Biochemist: A proline sits among the small, mostly nonpolar side chains of this site on an SCP2 domain-containing protein from Bacillota.

The target sequence, possibly one domain of the protein, is: MGAYRDAQHLIDILSTLAERAKRSDAARGLREAGLVVAFVYHNPDVTVLMDGRTPTPDGSYMTMSFDTLGPKPDVTFEQSADVGHQFWQGKLNVPAALARGQVKARGAIAKALKLLPLLPALYETYREVLRERGEEAMLG

The starting minibinder, 87 residues long, is: MESEFEELVELVARKFGFTREEARRLVNILFMEVMGIDITFEEYLESAPEEEKQIVYDSLLKAVENAKDLDEYLREFQRELEERLRR

Predicted complex (target, then binder):
Amino acid sequence: MGAYRDAQHLIDILSTLAERAKRSDAARGLREAGLVVAFVYHNPDVTVLMDGRTPTPDGSYMTMSFDTLGPKPDVTFEQSADVGHQFWQGKLNVPAALARGQVKARGAIAKALKLLPLLPALYETYREVLRERGEEAMLG
Amino acid sequence: MESEFEELVELVARKFGFTREEARRLVNILFMEVMGIDITFEEYLESAPEEEKQIVYDSLLKAVENAKDLDEYLREFQRELEERLRR
């Protein structure tokens, strides 16, 4: 049984995270790199696009969209949604996951990897989103 | 320099519980992360001056030997490359 109940459950959680993270250090880093990153999830199947390049009118640094025809991503990471859940909790060693084939990547991989040190604040935000949505069983 | 790269890969594999193929990918990924461009360590080794390659290789072997776990190794790998290769 996977961590997310279905595609809409995943989308609801990550869209809440994105709204809270849109001015975070990680989002700013994505903007400064001018990077568009795709996460291709399986089980459930959802493609997440994190766009740090397209200008925003409200001063946010990035937008997150789901299963849309957005800008072509500069880098794509493909993994199960369960691996994605571990990533957002800060429980995934990304270089090791890539080395072991848990995550498959293509494109501008090095630029994306340079952003990893900016993520720790988002791990706590993700946990807060889960708690506020009553998803405490997903924690851990 | 191929045999030295393979020695590094073998040490990483044994110390941190990777297959040799996984360790090779890990070393190349970590190099790409530090350099900030999509050039693997193997590609760097093909074009770098032999003297500089030896210095870098010795530093990375020291990093593997000194690290107590994978997280420490990742940090030491980054530190040694930044010190030796300047960005």

How do they meet?

Structural biologist: All structures and outcomes here are computed, reflecting predicted interface quality without experimental support. The binder's second helix lays Leu26, Ile29 and Leu30 against that proline, target Pro95, while binder Arg25 and Asp38 hydrogen-bond to the target's backbone. Every residue numbered above 90 belongs to the target. The best design so far is our reference.

Biochemist: What happens with isoleucine in place of Leu26 and glutamate in place of Leu74?

Structural biologist: Predicted affinity decreases sharply. Leu26 rests on target Pro95 and Ala99, while Leu74 has no consistent contact. Isoleucine's earlier branching may fit poorly, but this design has no reliable bound arrangement, and either replacement could be responsible.

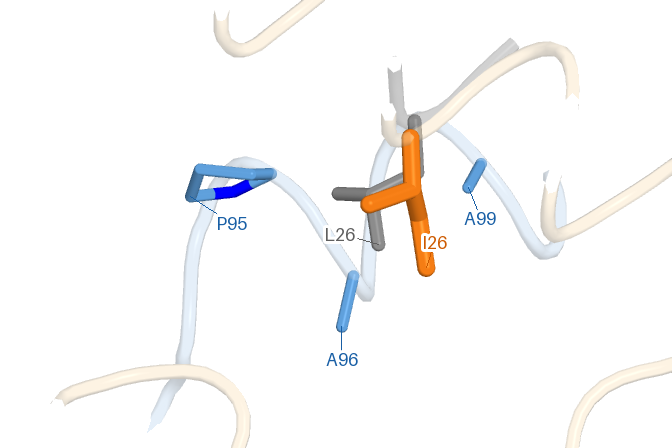
Isoleucine (orange) in place of binder Leu26 (gray), beside target Pro95, Ala96 and Ala99 (blue). These views use one predicted model apiece and draw its polar contacts as dashes; the discussion ignores those that don't recur across predictions.

Biochemist: And methionine in place of Arg25, with phenylalanine in place of Arg87?

Structural biologist: That is computed to be very unfavorable. Arg87 has no regular partner, but Arg25 lies against target Ala99 and hydrogen-bonds to its backbone. Methionine's side chain cannot donate that bond, which may explain why the binder's placement becomes uncertain.

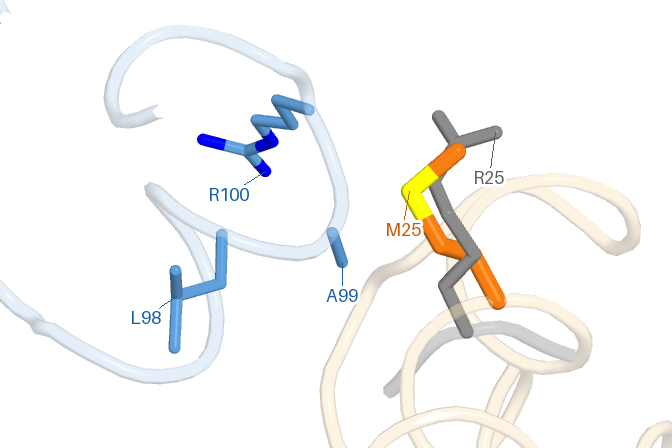
Methionine in place of binder Arg25, near target Leu98, Ala99 and Arg100.

Biochemist: What about lysine in place of Glu22 and tryptophan in place of Glu33?

Structural biologist: The modelled interaction gets much weaker, with no trustworthy docking. Glu22 touches target Ala99 and Arg100, and Glu33 touches Leu113. Lysine might repel the arginine, or tryptophan might be too bulky.

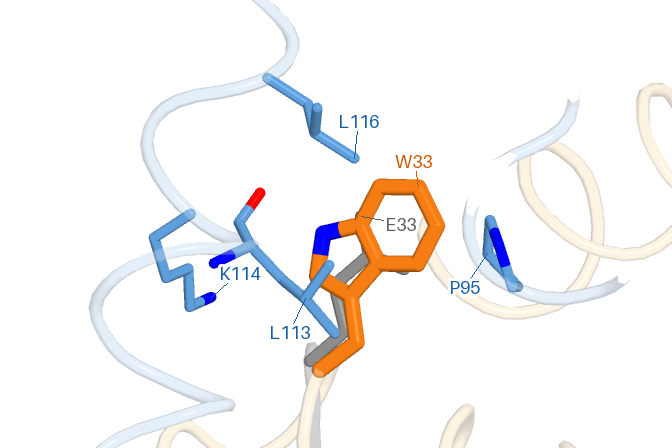
Tryptophan in place of binder Glu33, near target Pro95, Leu113 and Leu116.

Biochemist: Glutamine in place of Glu33, with phenylalanine in place of Tyr73?

Structural biologist: Predicted affinity increases, making this the reference. Gln33 keeps the contact with target Leu113, and a neutral amide plausibly suits that greasy neighbor better than a charge. Position 73 has no lasting contact either way, though it could contribute. Binder Arg86 also comes near the similarly charged target Lys114.

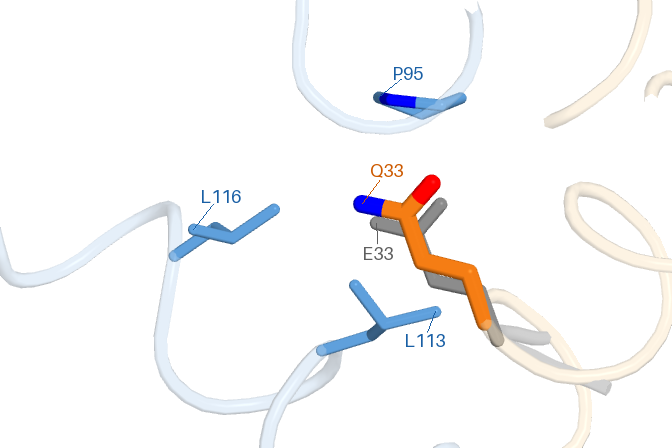
Glutamine in place of binder Glu33, near target Pro95, Leu113 and Leu116.

Biochemist: How about aspartate in place of Gly36 and histidine in place of Asp38?

Structural biologist: They are predicted to weaken binding greatly. In this loop, Asp36 leans on target Lys114, which glycine only grazes. His38 still meets Ala108 but lacks aspartate's hydrogen bonds to the Ile109 and Ala110 backbone, a likely cost. Binder Met32 also loses Ile109, and Val34 loses its backbone bond to Lys114.

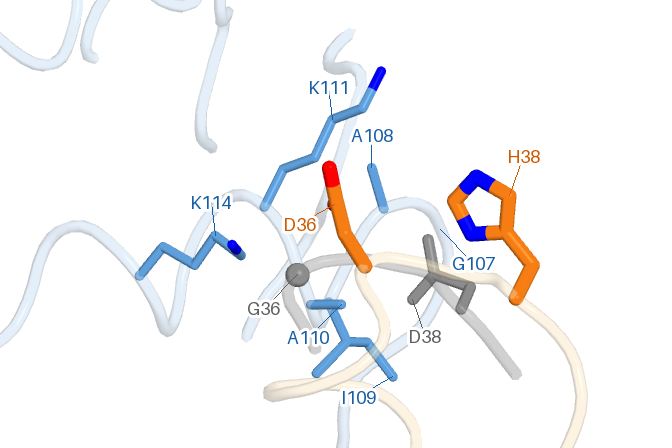
Histidine in place of binder Asp38 and aspartate in place of Gly36, near target Ala108, Ile109, Ala110 and Lys114.

Biochemist: Methionine in place of Arg25, now with phenylalanine in place of Asp38?

Structural biologist: Predicted affinity decreases steeply, and no dependable complex emerges. Neither new side chain can reproduce the original hydrogen bonds to the target's backbone, so two anchors are probably lost together.

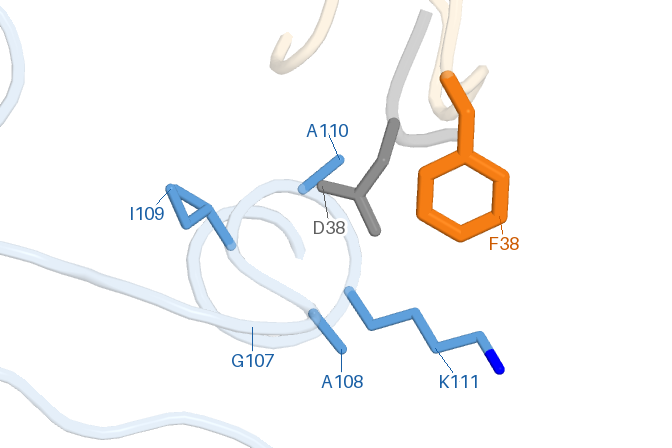
Phenylalanine in place of binder Asp38, near target Ala108, Ile109 and Ala110.

Biochemist: What do histidine in place of Phe18 and methionine in place of Gln33 do?

Structural biologist: The pair is computed to be strongly unfavorable. Phe18 covers target Ala96 and Arg100, whereas histidine only brushes Arg100, and the backbone bonds from binder Gly17 and Val34 disappear. Met33 keeps Leu113 and adds Pro95, and binder Asp38 and Leu70 gain packing, apparently without making up the loss.

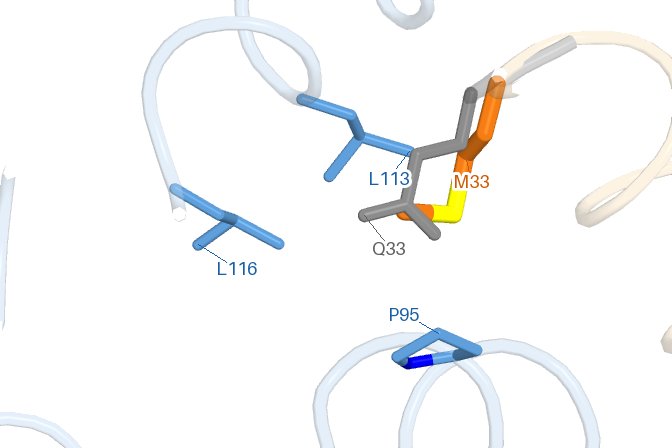
Methionine in place of binder Gln33, near target Pro95, Leu113 and Leu116.

Biochemist: And tryptophan in place of Arg25, with serine in place of Gly36?

Structural biologist: The modelled interaction gets far weaker, leaving the bound geometry unclear. A rigid indole may be unable to reach target Ala99's backbone as arginine does. Gly36 hardly meets the target, but serine could restrict its loop.

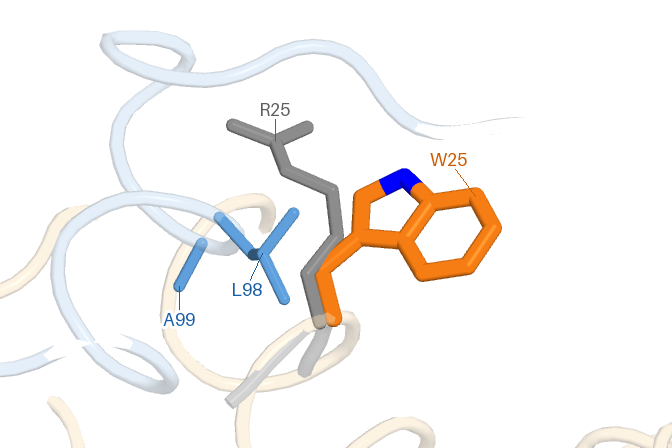
Tryptophan in place of binder Arg25, near target Leu98 and Ala99.

Biochemist: Alanine in place of Ser3 and lysine in place of Leu85?

Structural biologist: This design is predicted to strengthen binding and becomes the reference. Neither position consistently touches the target, before or after, so the effect seems indirect. Binder Asp38 gains packing against target Ala110, and Arg86 no longer sits near Lys114, possibly easing repulsion.

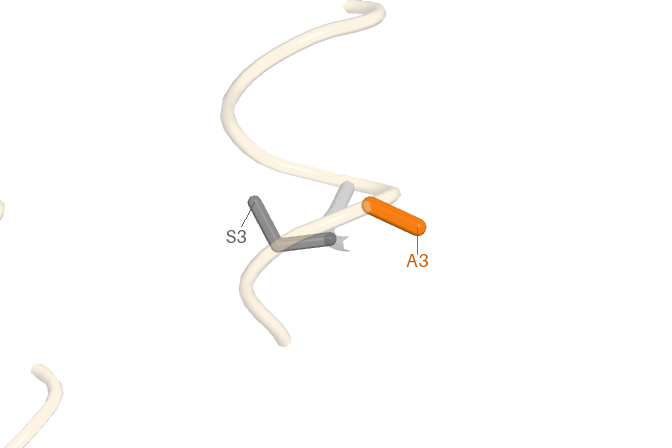
Alanine in place of binder Ser3, with no target residue close enough to show.

Biochemist: What about alanine in place of Val64 and proline in place of Leu74?

Structural biologist: The modelled interaction gets stronger, so both join the reference. These helical positions have no regular target partners in either design, and proline usually strains a helix. The contacts do not explain this gain.

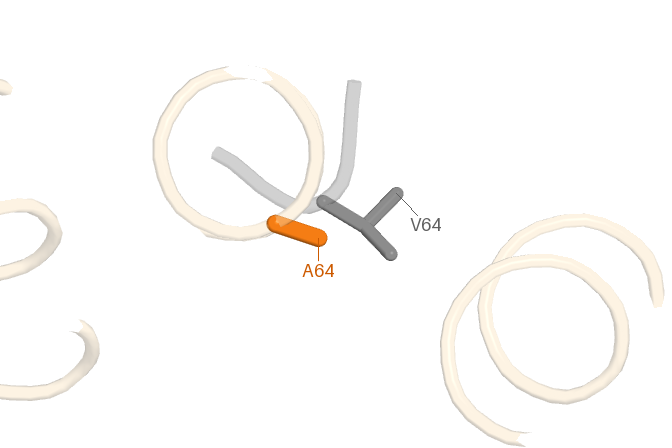
Alanine in place of binder Val64, with no target residue close enough to show.

Biochemist: Valine in place of Ile29 and valine in place of Leu70?

Structural biologist: Predicted affinity decreases. Ile29 spans target Pro95, Leu98 and Ala99, while the shorter valine misses Ala99. Position 70 also loses a glancing touch on Ala96, so reduced reach at either place could matter.

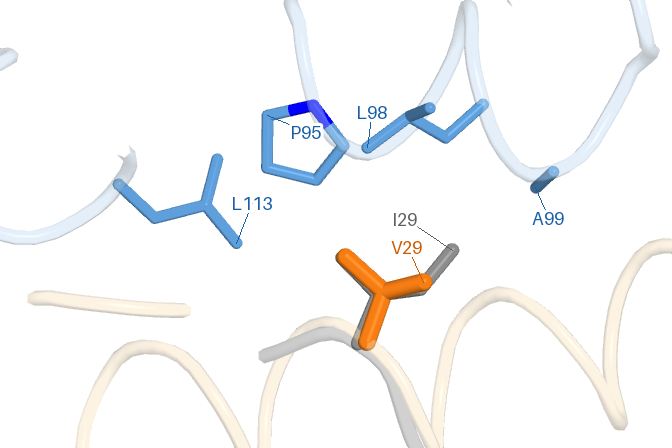
Valine in place of binder Ile29, near target Pro95, Leu98 and Ala99.

Biochemist: How about methionine in place of Phe18 and glutamine in place of Gly36?

Structural biologist: That is computed to be unfavorable. Gln36 goes beyond glycine's faint contacts, bonding to target Ala110's backbone and resting on Lys114. However, Met18 loses Ala96 and scarcely reaches Arg100, while Asp38 loses its packing on Ala110. As with histidine, losing the phenyl ring may be costly.

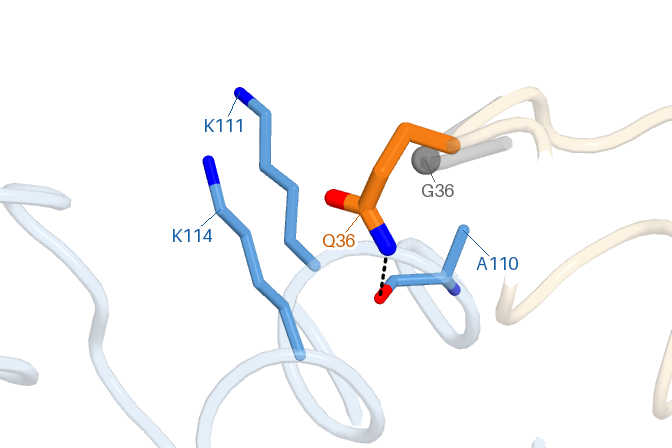
Glutamine in place of binder Gly36, near target Ala110, Lys111 and Lys114.

Biochemist: Leucine in place of Ile29, with glutamate in place of Ile37?

Structural biologist: Predicted affinity is essentially unchanged, and the reference stays. Leucine, equal in size to isoleucine, still covers target Pro95, Leu98 and Ala99. Either residue at 37 merely skims Ala110.

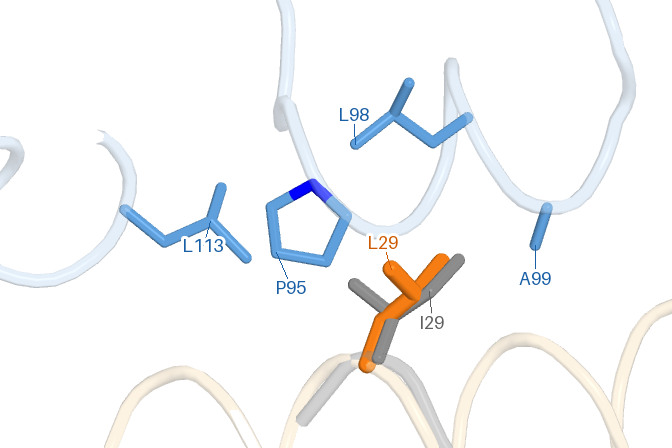
Leucine in place of binder Ile29, near target Pro95, Leu98 and Ala99.

Biochemist: And leucine in place of Ile29, with proline in place of Leu70?

Structural biologist: This combination is predicted to weaken binding substantially. Leu29 now holds only target Leu98, and Asp38 loses its Ala110 packing, although Pro70 settles against Ala96, Asp71 against Asn93, and Glu22 forms a salt bridge with Arg100. Since the previous design tolerates Leu29, proline is the likelier cause, perhaps by shifting how the binder sits.

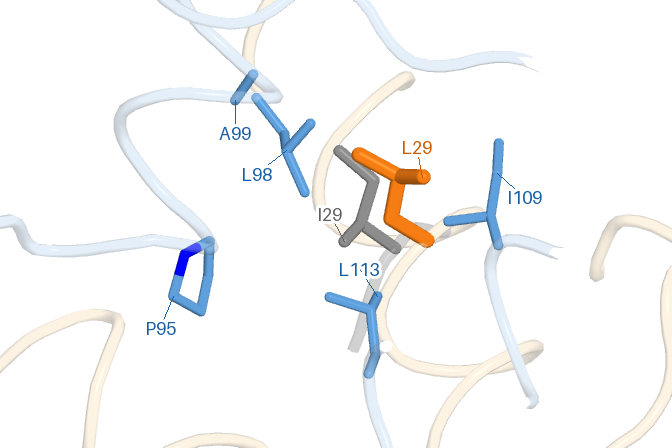
Leucine in place of binder Ile29, near target Pro95, Leu98, Ala99 and Ile109.

Biochemist: Phenylalanine in place of Glu22 and serine in place of Asp71?

Structural biologist: The modelled interaction gets much weaker, with no credible placement. In the reference, Glu22 lies against target Arg100 and Asp71 hydrogen-bonds to Asn93. Phenylalanine removes a complementary charge, and serine may be too short for that bond.

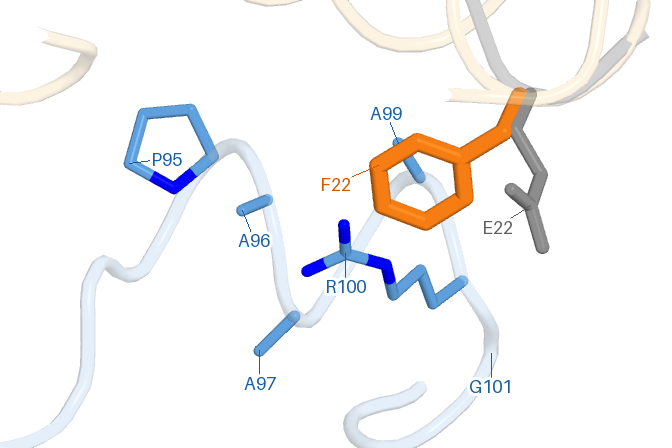
Phenylalanine in place of binder Glu22, overlaid on the reference pose near target Ala99 and Arg100.

Biochemist: What about arginine in place of Glu22 and leucine in place of Asp71?

Structural biologist: Predicted affinity decreases greatly, and the docking is again unreliable. Arginine could repel target Arg100, while leucine's side chain cannot hydrogen-bond to Asn93. Their effects cannot be separated here.

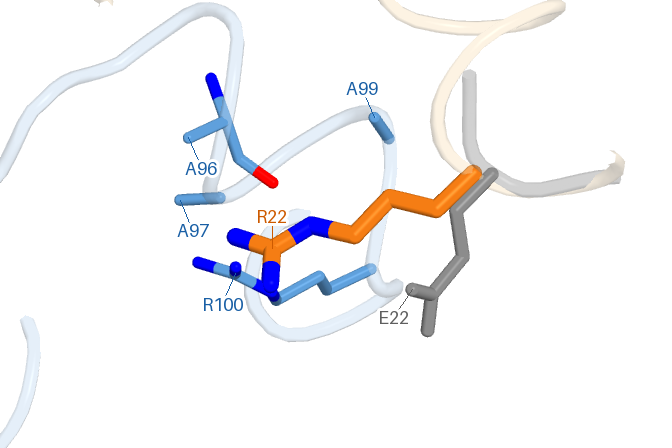
Arginine in place of binder Glu22, overlaid on the reference pose near target Ala99 and Arg100.

Biochemist: Where does that leave the reference?

Structural biologist: It is the best design overall, carrying Ala3, Gln33, Ala64, Phe73, Pro74 and Lys85. Its interface is confidently modelled, and its predicted binding is far stronger than at the start.

Its sequence is: MEAEFEELVELVARKFGFTREEARRLVNILFMQVMGIDITFEEYLESAPEEEKQIVYDSLLKAAENAKDLDEFPREFQRELEERKRR

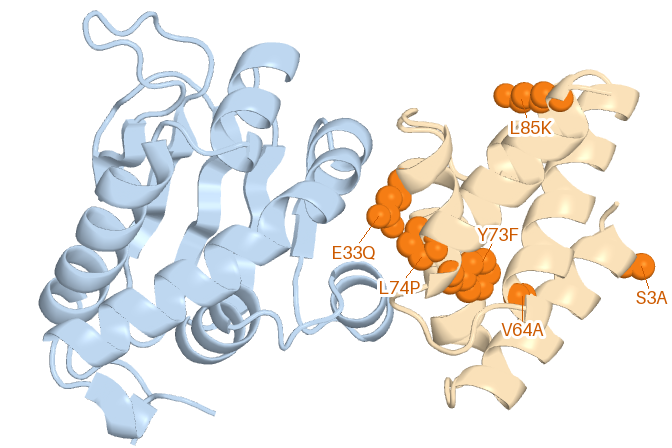
The whole final complex, with the target pale blue, the binder pale orange and side chains that differ from the start as orange spheres.

Biochemist: What does this target want from a binder?

Structural biologist: The predictions favor a nonpolar center, with binder Leu26, Leu30 and isoleucine or leucine at 29 around target Pro95, Met32 on Ile109, and aromatic Phe18 over Ala96 and Arg100. Around it, they favor hydrogen bonds from Arg25 to the Ala99 backbone, Asp38 to the Ile109 and Ala110 backbone, and Asp71 to Asn93, along with acidic Glu22 beside Arg100 and neutral Gln33 beside Leu113.

They disfavor designs that remove those hydrogen bonds, put positive charge at 22, shorten 29, or replace Phe18, Leu26, Gly36 or Leu70. Because the replacements come in pairs, each single-position preference remains an inference.